Antibody Fv variants against the FDX-ACB domain of a phenylalanine-tRNA ligase

The site on the FDX-ACB domain of the phenylalanine-tRNA ligase beta subunit from Leptospira biflexa serovar Patoc poses a mixed chemical problem: a binder must cover helical leucines while accommodating the polar groups and charges beside them. All structures and outcomes here are computed, and none comes from an assay.

Target: SHFPQGQLDLSLIMNESDPTESFANLVKTLRIPELESVFVQTIFQGESVGEGKKSVTYRFILMSYDKTFTQDRFKELSDRLVETAKSNGYSLR

Starting Fv: VH: QVQLVQSGAEVKKPGASVKVSCKAFGYTFTDADIHWVRQAPGQGLEWVGDIYAIDGDTNYAQKFQGRVTMTRDTSISTAYMELSRLRSDDTAVYYCARRLIYTLYFDIWGQGTMVTVSS VL: DIQMTQSPSSVSASVGDRVTIACRASESVFNALNWYQQRPGKAPQLLIYAANRLQSGVPSRFSGSGSGTDFTLTINSLQPEDFATYYCQQLVSPPFTFGGGTKLEIK

Predicted starting complex, target first:
Amino acid sequence: SHFPQGQLDLSLIMNESDPTESFANLVKTLRIPELESVFVQTIFQGESVGEGKKSVTYRFILMSYDKTFTQDRFKELSDRLVETAKSNGYSLR
Amino acid sequence: QVQLVQSGAEVKKPGASVKVSCKAFGYTFTDADIHWVRQAPGQGLEWVGDIYAIDGDTNYAQKFQGRVTMTRDTSISTAYMELSRLRSDDTAVYYCARRLIYTLYFDIWGQGTMVTVSS
Amino acid sequence: DIQMTQSPSSVSASVGDRVTIACRASESVFNALNWYQQRPGKAPQLLIYAANRLQSGVPSRFSGSGSGTDFTLTINSLQPEDFATYYCQQLVSPPFTFGGGTKLEIK
Repeated sequence: SHFPQGQLDLSLIMNESDPTESFANLVKTLRIPELESVFVQTIFQGESVGEGKKSVTYRFILMSYDKTFTQDRFKELSDRLVETAKSNGYSLR
Repeated sequence: QVQLVQSGAEVKKPGASVKVSCKAFGYTFTDADIHWVRQAPGQGLEWVGDIYAIDGDTNYAQKFQGRVTMTRDTSISTAYMELSRLRSDDTAVYYCARRLIYTLYFDIWGQGTMVTVSS
Repeated sequence: DIQMTQSPSSVSASVGDRVTIACRASESVFNALNWYQQRPGKAPQLLIYAANRLQSGVPSRFSGSGSGTDFTLTINSLQPEDFATYYCQQLVSPPFTFGGGTKLEIK
């Protein structure tokens, strides 16, 4: 790509037993054209998150191959990812 | 009108191949995946695989790996499914279905193509 | 693979009845659960998406509920055109599996 890559992180609270890959798979299934990759950056389990819960931070690498990646588009994609998480029962951290 | 129109019924012998086409009308073809779903007589729906129209990336159900090839031609807004080494239990109606990017459902289905495999 | 189990496999009902159909996923599919209606000899048609959202043109007597692994399709006050087979489907990850179907027959 001739355009700078974008990056954003989302931290989701979920049940400790929930597979971390499930949210990543859900996002990949949306087929967001700019999404180059999504992966788990950090998992945290402890009292501050709550018993039986974990905090999972996902990192999204965004690329545009055919135009400058605008701040408006970046915000649009960020909002869509947040809404996807909330609509599927995750709490954002 | 948004629609998917499939090629006509096929009768094949075991060991042969079949190629079914699915032509899209009324929308930007590269905004969607095309999914293939089959239904044997009296049976349920079975997902075969998909192809992303813009780049041709595919996913196949494991049971079809090695026997199915999905392709598309964006210049004529058409997706294809080819199934090789046909067996009698491949007899089914084969449907194509559209999934617009950003969605998680199949909103438009083709009319189906009956493929009969008999000796 | 995520396995989708529907129950019952068939149900007999009369016009005006209320019918419920269950769908269970072998692991969480969140709300990425769809219901399709298939009339005899026809292609499936999208009925409900995101577990509980009606597709455009679908009558309000249809409703969906559930999240995670347990889902229900409800038809209030059955009409003659509702006698069909109903399939649930997950669209979380490939293979994008369907339930085995529930055939709704006229009593």

Binder residues carry H: (heavy) or L: (light), and target residues have no prefix. Numbering is sequential along each chain. The starting Fv is the first working design.

Trial 1. H:p.Tyr102Asp/L:p.Asn31Ser/L:p.Ser93Gln. H:Tyr102 lies against Ile32, Pro33 and Arg80 and hydrogen-bonds to Arg73 and the Leu30 backbone. L:Asn31 bonds to Ser87 and Asn88, and L:Ser93 touches Asn25. Modeling suggests that the binder loses affinity, so the working design stays. No reliable pose emerges to explain the loss.

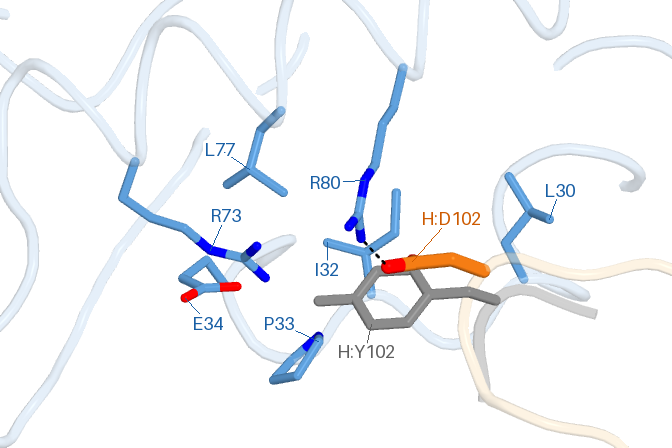
H:p.Tyr102Asp near Ile32, Pro33 and Arg73, with the old side chain gray, the new one orange and target residues blue. Only one of the repeated predictions is pictured each time, with dashes for its possible hydrogen bonds; the text goes by what most predictions agree on, which may be fewer bonds.

Trial 2. H:p.Tyr52Asp/H:p.Tyr102Gln/L:p.Phe30Gln. Besides H:Tyr102, this removes rings resting on Arg31 (H:Tyr52) and on Ser22, Asn88 and Tyr90 (L:Phe30). Computationally, the variant binds comparably to the working design, which stays. In a different pose, H:Asp52 forms a salt bridge with Arg31, H:Gln102 meets Thr84 and Asn88, and L:Gln30 bonds to Asn25. Polar contacts may offset the lost aromatic packing.

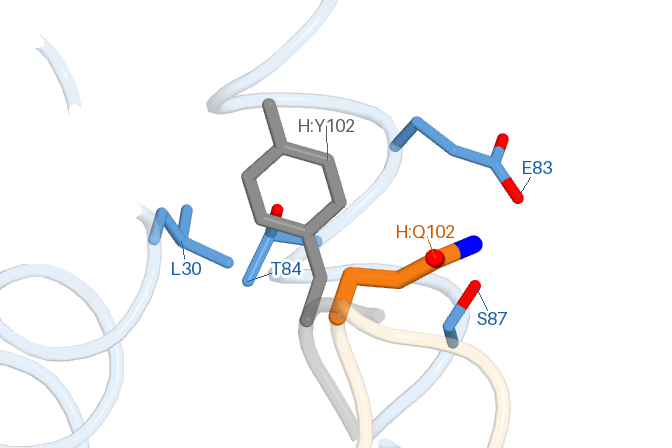
H:p.Tyr102Gln near Glu83, Thr84 and Ser87, with the old binder laid onto the new pose.

Trial 3. H:p.Tyr102Gly/L:p.Phe30Leu/L:p.Val92Phe. H:Tyr102 and L:Phe30 sit as above, while L:Val92 in CDR-L3 offers only a backbone hydrogen bond to Thr29. The set is predicted to improve binding greatly, and the variant becomes the working design. H:Gly102 keeps the backbone bond with Leu30, L:Leu30 reaches Leu26, and L:Phe92 covers Ser22, Asn25 and Leu26. Fuller burial of this helix may help, though no substitution is isolated.

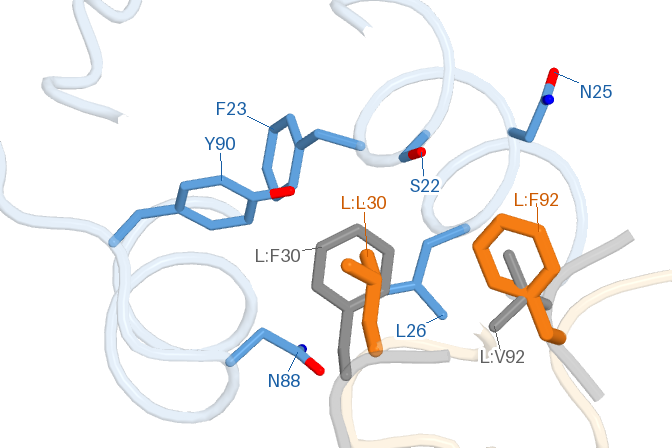
L:p.Phe30Leu/L:p.Val92Phe near Ser22, Asn25 and Leu26.

Trial 4. H:p.Asp33Glu/H:p.Ile101Tyr/L:p.Ser93Gln. H:Asp33 pairs with Arg31, H:Ile101 leans on that arginine, and L:Ser93 grazes Thr29. Introduced together, these substitutions have little predicted effect and are dropped. The pose changes: H:Glu33 and L:Gln93 find no lasting partner, while H:Tyr101 contacts Leu30 and bonds to the Arg31 backbone, perhaps compensating for the lost salt bridge.

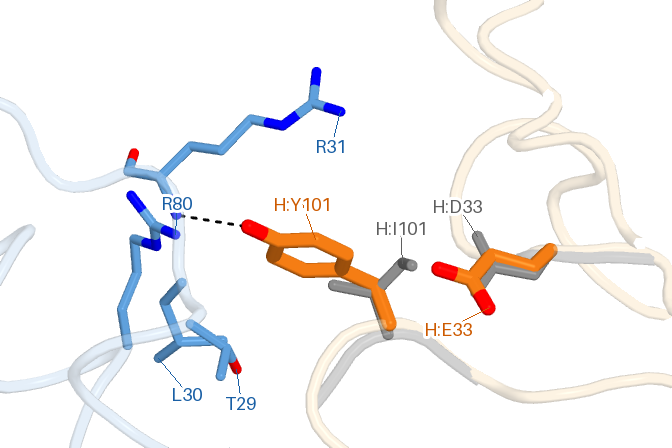
H:p.Asp33Glu/H:p.Ile101Tyr near Leu30 and Arg31, with the old binder laid onto the new pose.

Trial 5. H:p.Tyr52His/L:p.Leu91Ile/L:p.Phe92Asn. H:Tyr52 rests on Arg31, L:Leu91 brushes Thr29, and L:Phe92 covers the Leu26 helix. The resulting binder is expected to grip about as firmly as the working design, which stays. H:His52 and L:Ile91 behave like their predecessors. L:Asn92 still touches Leu26 and bonds to the Ser22 backbone, suggesting that a ring is optional here.

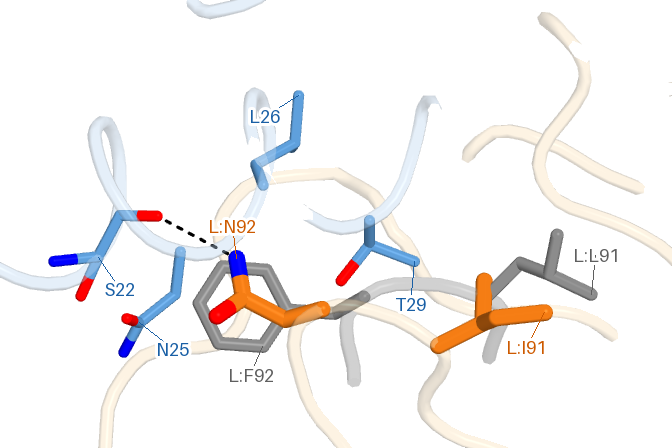
L:p.Leu91Ile/L:p.Phe92Asn near Ser22, Leu26 and Thr29.

Trial 6. H:p.Leu104Asn. This CDR-H3 leucine nestles against Leu26, Thr29 and Leu30. With the substitution, the modeled binder grips worse and is set aside. H:Asn104 only skims those residues, and its polar amide is probably a poor partner for a largely nonpolar patch.

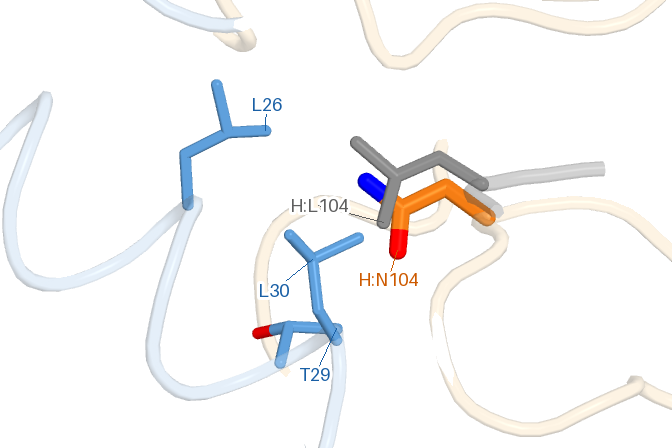
H:p.Leu104Asn near Leu26, Thr29 and Leu30.

Trial 7. H:p.Gly102Phe/L:p.Phe92Tyr. H:Gly102 bonds backbone to backbone with Leu30, and L:Phe92 covers Ser22, Asn25 and Leu26. Modeling suggests that the binder retains its affinity, and the working design stays. H:Phe102 keeps the bond and adds packing against Leu30, Ile32, Leu77 and Arg80, while L:Tyr92 bonds to the Ser22 backbone. Losses elsewhere, including the H:Asp57 salt bridge to Arg31, may cancel these gains.

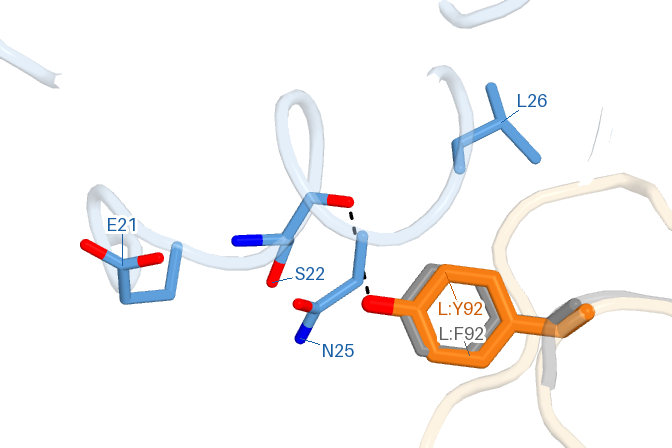
L:p.Phe92Tyr near Ser22, Asn25 and Leu26.

Trial 8. L:p.Asn31Arg/L:p.Arg53Lys. L:Asn31 bonds to Ser87 and Asn88, while L:Arg53 in CDR-L2 hardly reaches Ser87. Computationally, the variant compares favorably with the working design and replaces it. L:Arg31 lies along Ser87 and Asn88, and L:Lys53 gains a salt bridge to Glu83 and a hydrogen bond to Ser87. The charge pair plausibly contributes, but neither substitution is tested alone.

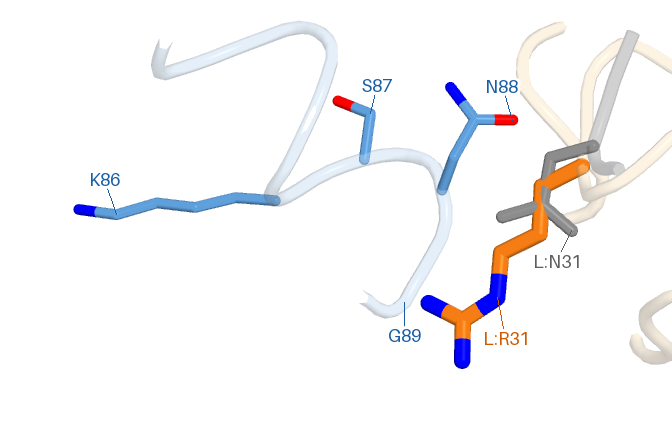
L:p.Asn31Arg near Ser87 and Asn88.

Trial 9. H:p.Arg99Ile/L:p.Arg31Thr. H:Arg99 bonds to the Thr29 and Leu30 backbone despite the like charge of nearby Arg31. L:Arg31 contacts Ser87 and Asn88. The pair is predicted to impair binding severely and is dropped. H:Ile99 makes no persistent contact, whereas L:Thr31 still engages Asn88. Losing the backbone bonds, along with H:Leu104 packing against Leu26, may outweigh any relief of repulsion.

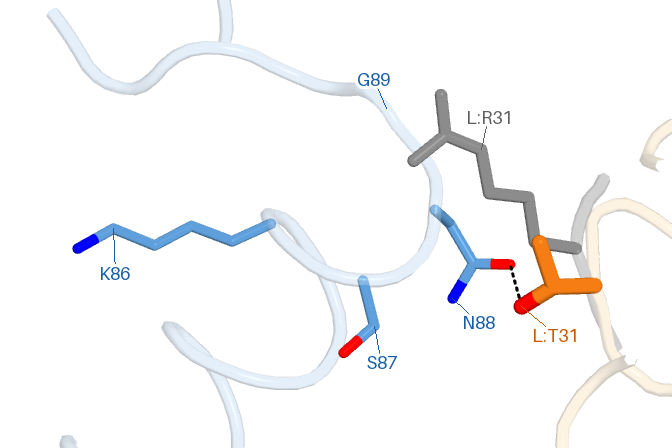
L:p.Arg31Thr near Ser87 and Asn88.

Trial 10. H:p.Leu104Met/L:p.Leu30His/L:p.Arg31Thr. Both leucines touch Leu26, L:Leu30 also meets Ser22, Asn88 and Tyr90, and L:Arg31 lies along Ser87 and Asn88. When introduced, these substitutions sharply impair predicted binding and are discarded. Disturbed nonpolar packing is possible, but no dependable pose is available to show it.

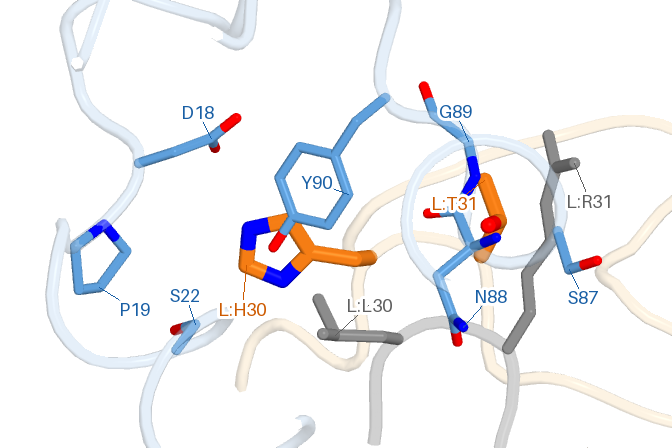
L:p.Leu30His/L:p.Arg31Thr near Ser22, Asn88 and Tyr90.

Trial 11. H:p.Thr103Phe. This CDR-H3 threonine only grazes Leu30. The substitution yields a binder predicted to grip more firmly, which becomes the working design. H:Phe103 settles against Arg80, whose long chain and flat guanidinium group probably suit an aromatic ring.

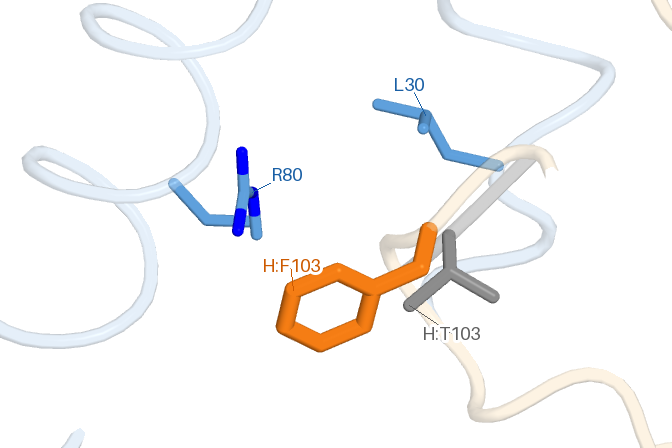
H:p.Thr103Phe near Leu30 and Arg80.

Trial 12. H:p.Ile54Asp/H:p.Gly102Tyr/L:p.Phe92Val. H:Ile54 has no stable partner, the H:Gly102 backbone bonds to Leu30 and Arg80, and L:Phe92 covers Ser22 and Leu26. With this set, the modeled binder grips worse and is not kept. H:Asp54 stays unengaged. H:Tyr102 regains its starting contacts but lacks the Arg80 bond, and L:Val92 no longer reaches Ser22 or Leu26. Either loss could matter.

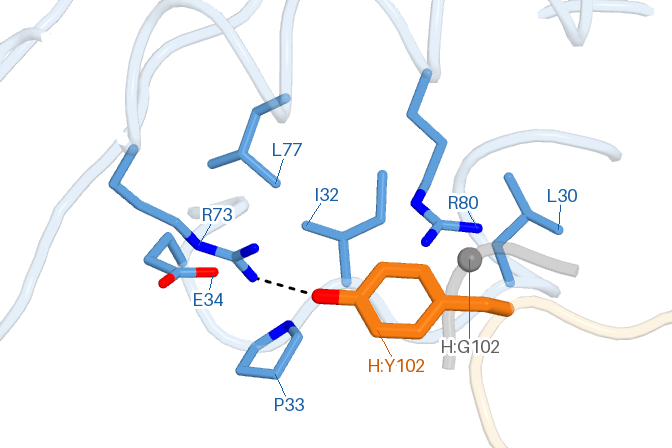
H:p.Gly102Tyr near Ile32, Pro33, Arg73 and Arg80.

Trial 13. H:p.Gly102Tyr/L:p.Arg31Asn. H:Gly102 bonds to Leu30 and Arg80, and L:Arg31 contacts Asn88. Modeling suggests that the binder loses much of its affinity, so the working design stays. L:Asn31 holds Asn88 and bonds to Ser87. H:Tyr102 reaches Ile32, Arg73, Leu77 and Arg80 but gives up the glycine's backbone bonds, a possible cause that cannot be separated from the light-chain substitution.

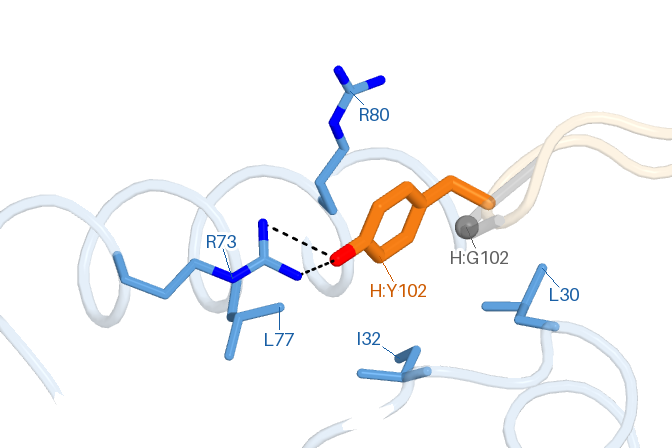
H:p.Gly102Tyr near Leu30, Leu77 and Arg80.

Trial 14. H:p.Asp55Ile. This CDR-H2 aspartate has no lasting target contact. Computationally, the variant binds comparably to the working design, which stays. H:Ile55 meets Tyr65 and H:Tyr52 reaches Pro33, contacts that may be too peripheral to matter.

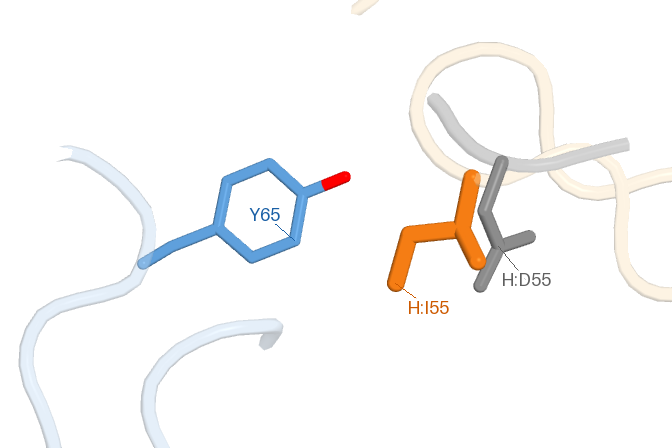
H:p.Asp55Ile near Tyr65.

The best design carries H:p.Tyr102Gly/H:p.Thr103Phe/L:p.Phe30Leu/L:p.Asn31Arg/L:p.Arg53Lys/L:p.Val92Phe. It is predicted to bind far better than the start, through a confidently modeled interface.

Final Fv: VH: QVQLVQSGAEVKKPGASVKVSCKAFGYTFTDADIHWVRQAPGQGLEWVGDIYAIDGDTNYAQKFQGRVTMTRDTSISTAYMELSRLRSDDTAVYYCARRLIGFLYFDIWGQGTMVTVSS VL: DIQMTQSPSSVSASVGDRVTIACRASESVLRALNWYQQRPGKAPQLLIYAANKLQSGVPSRFSGSGSGTDFTLTINSLQPEDFATYYCQQLFSPPFTFGGGTKLEIK

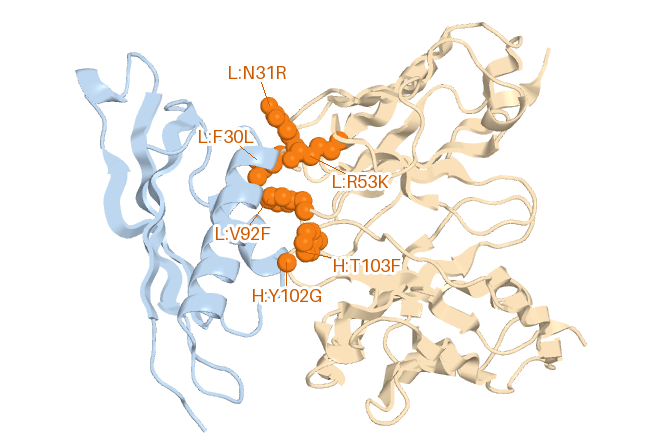
The final complex, with the target pale blue, the binder pale orange and side chains that differ from the start as orange spheres.

The predictions favor nonpolar cover over Leu26, Thr29 and Leu30, most clearly from H:Leu104, and an aromatic H:Phe103 against Arg80. Single substitutions support both choices. The other preferences are inferred from combined substitutions and modeled contacts. They include backbone hydrogen bonds involving H:Arg99 and H:Gly102, leucine at L:30, L:Arg31 against Asn88, and L:Lys53 opposite Glu83. L:92 appears to need a side chain that reaches Ser22 and Leu26, as Phe, Tyr and Asn do. Acidic H:Asp33, H:Asp50 and H:Asp57 complement the target's Arg31.

The predictions disfavor asparagine at H:104, along with combinations that remove H:Arg99 or L:Arg31, or that restore H:Tyr102 or L:Val92. Bulk alone seems not to be the problem at H:102, since a phenylalanine variant that keeps the Leu30 backbone bond is tolerated.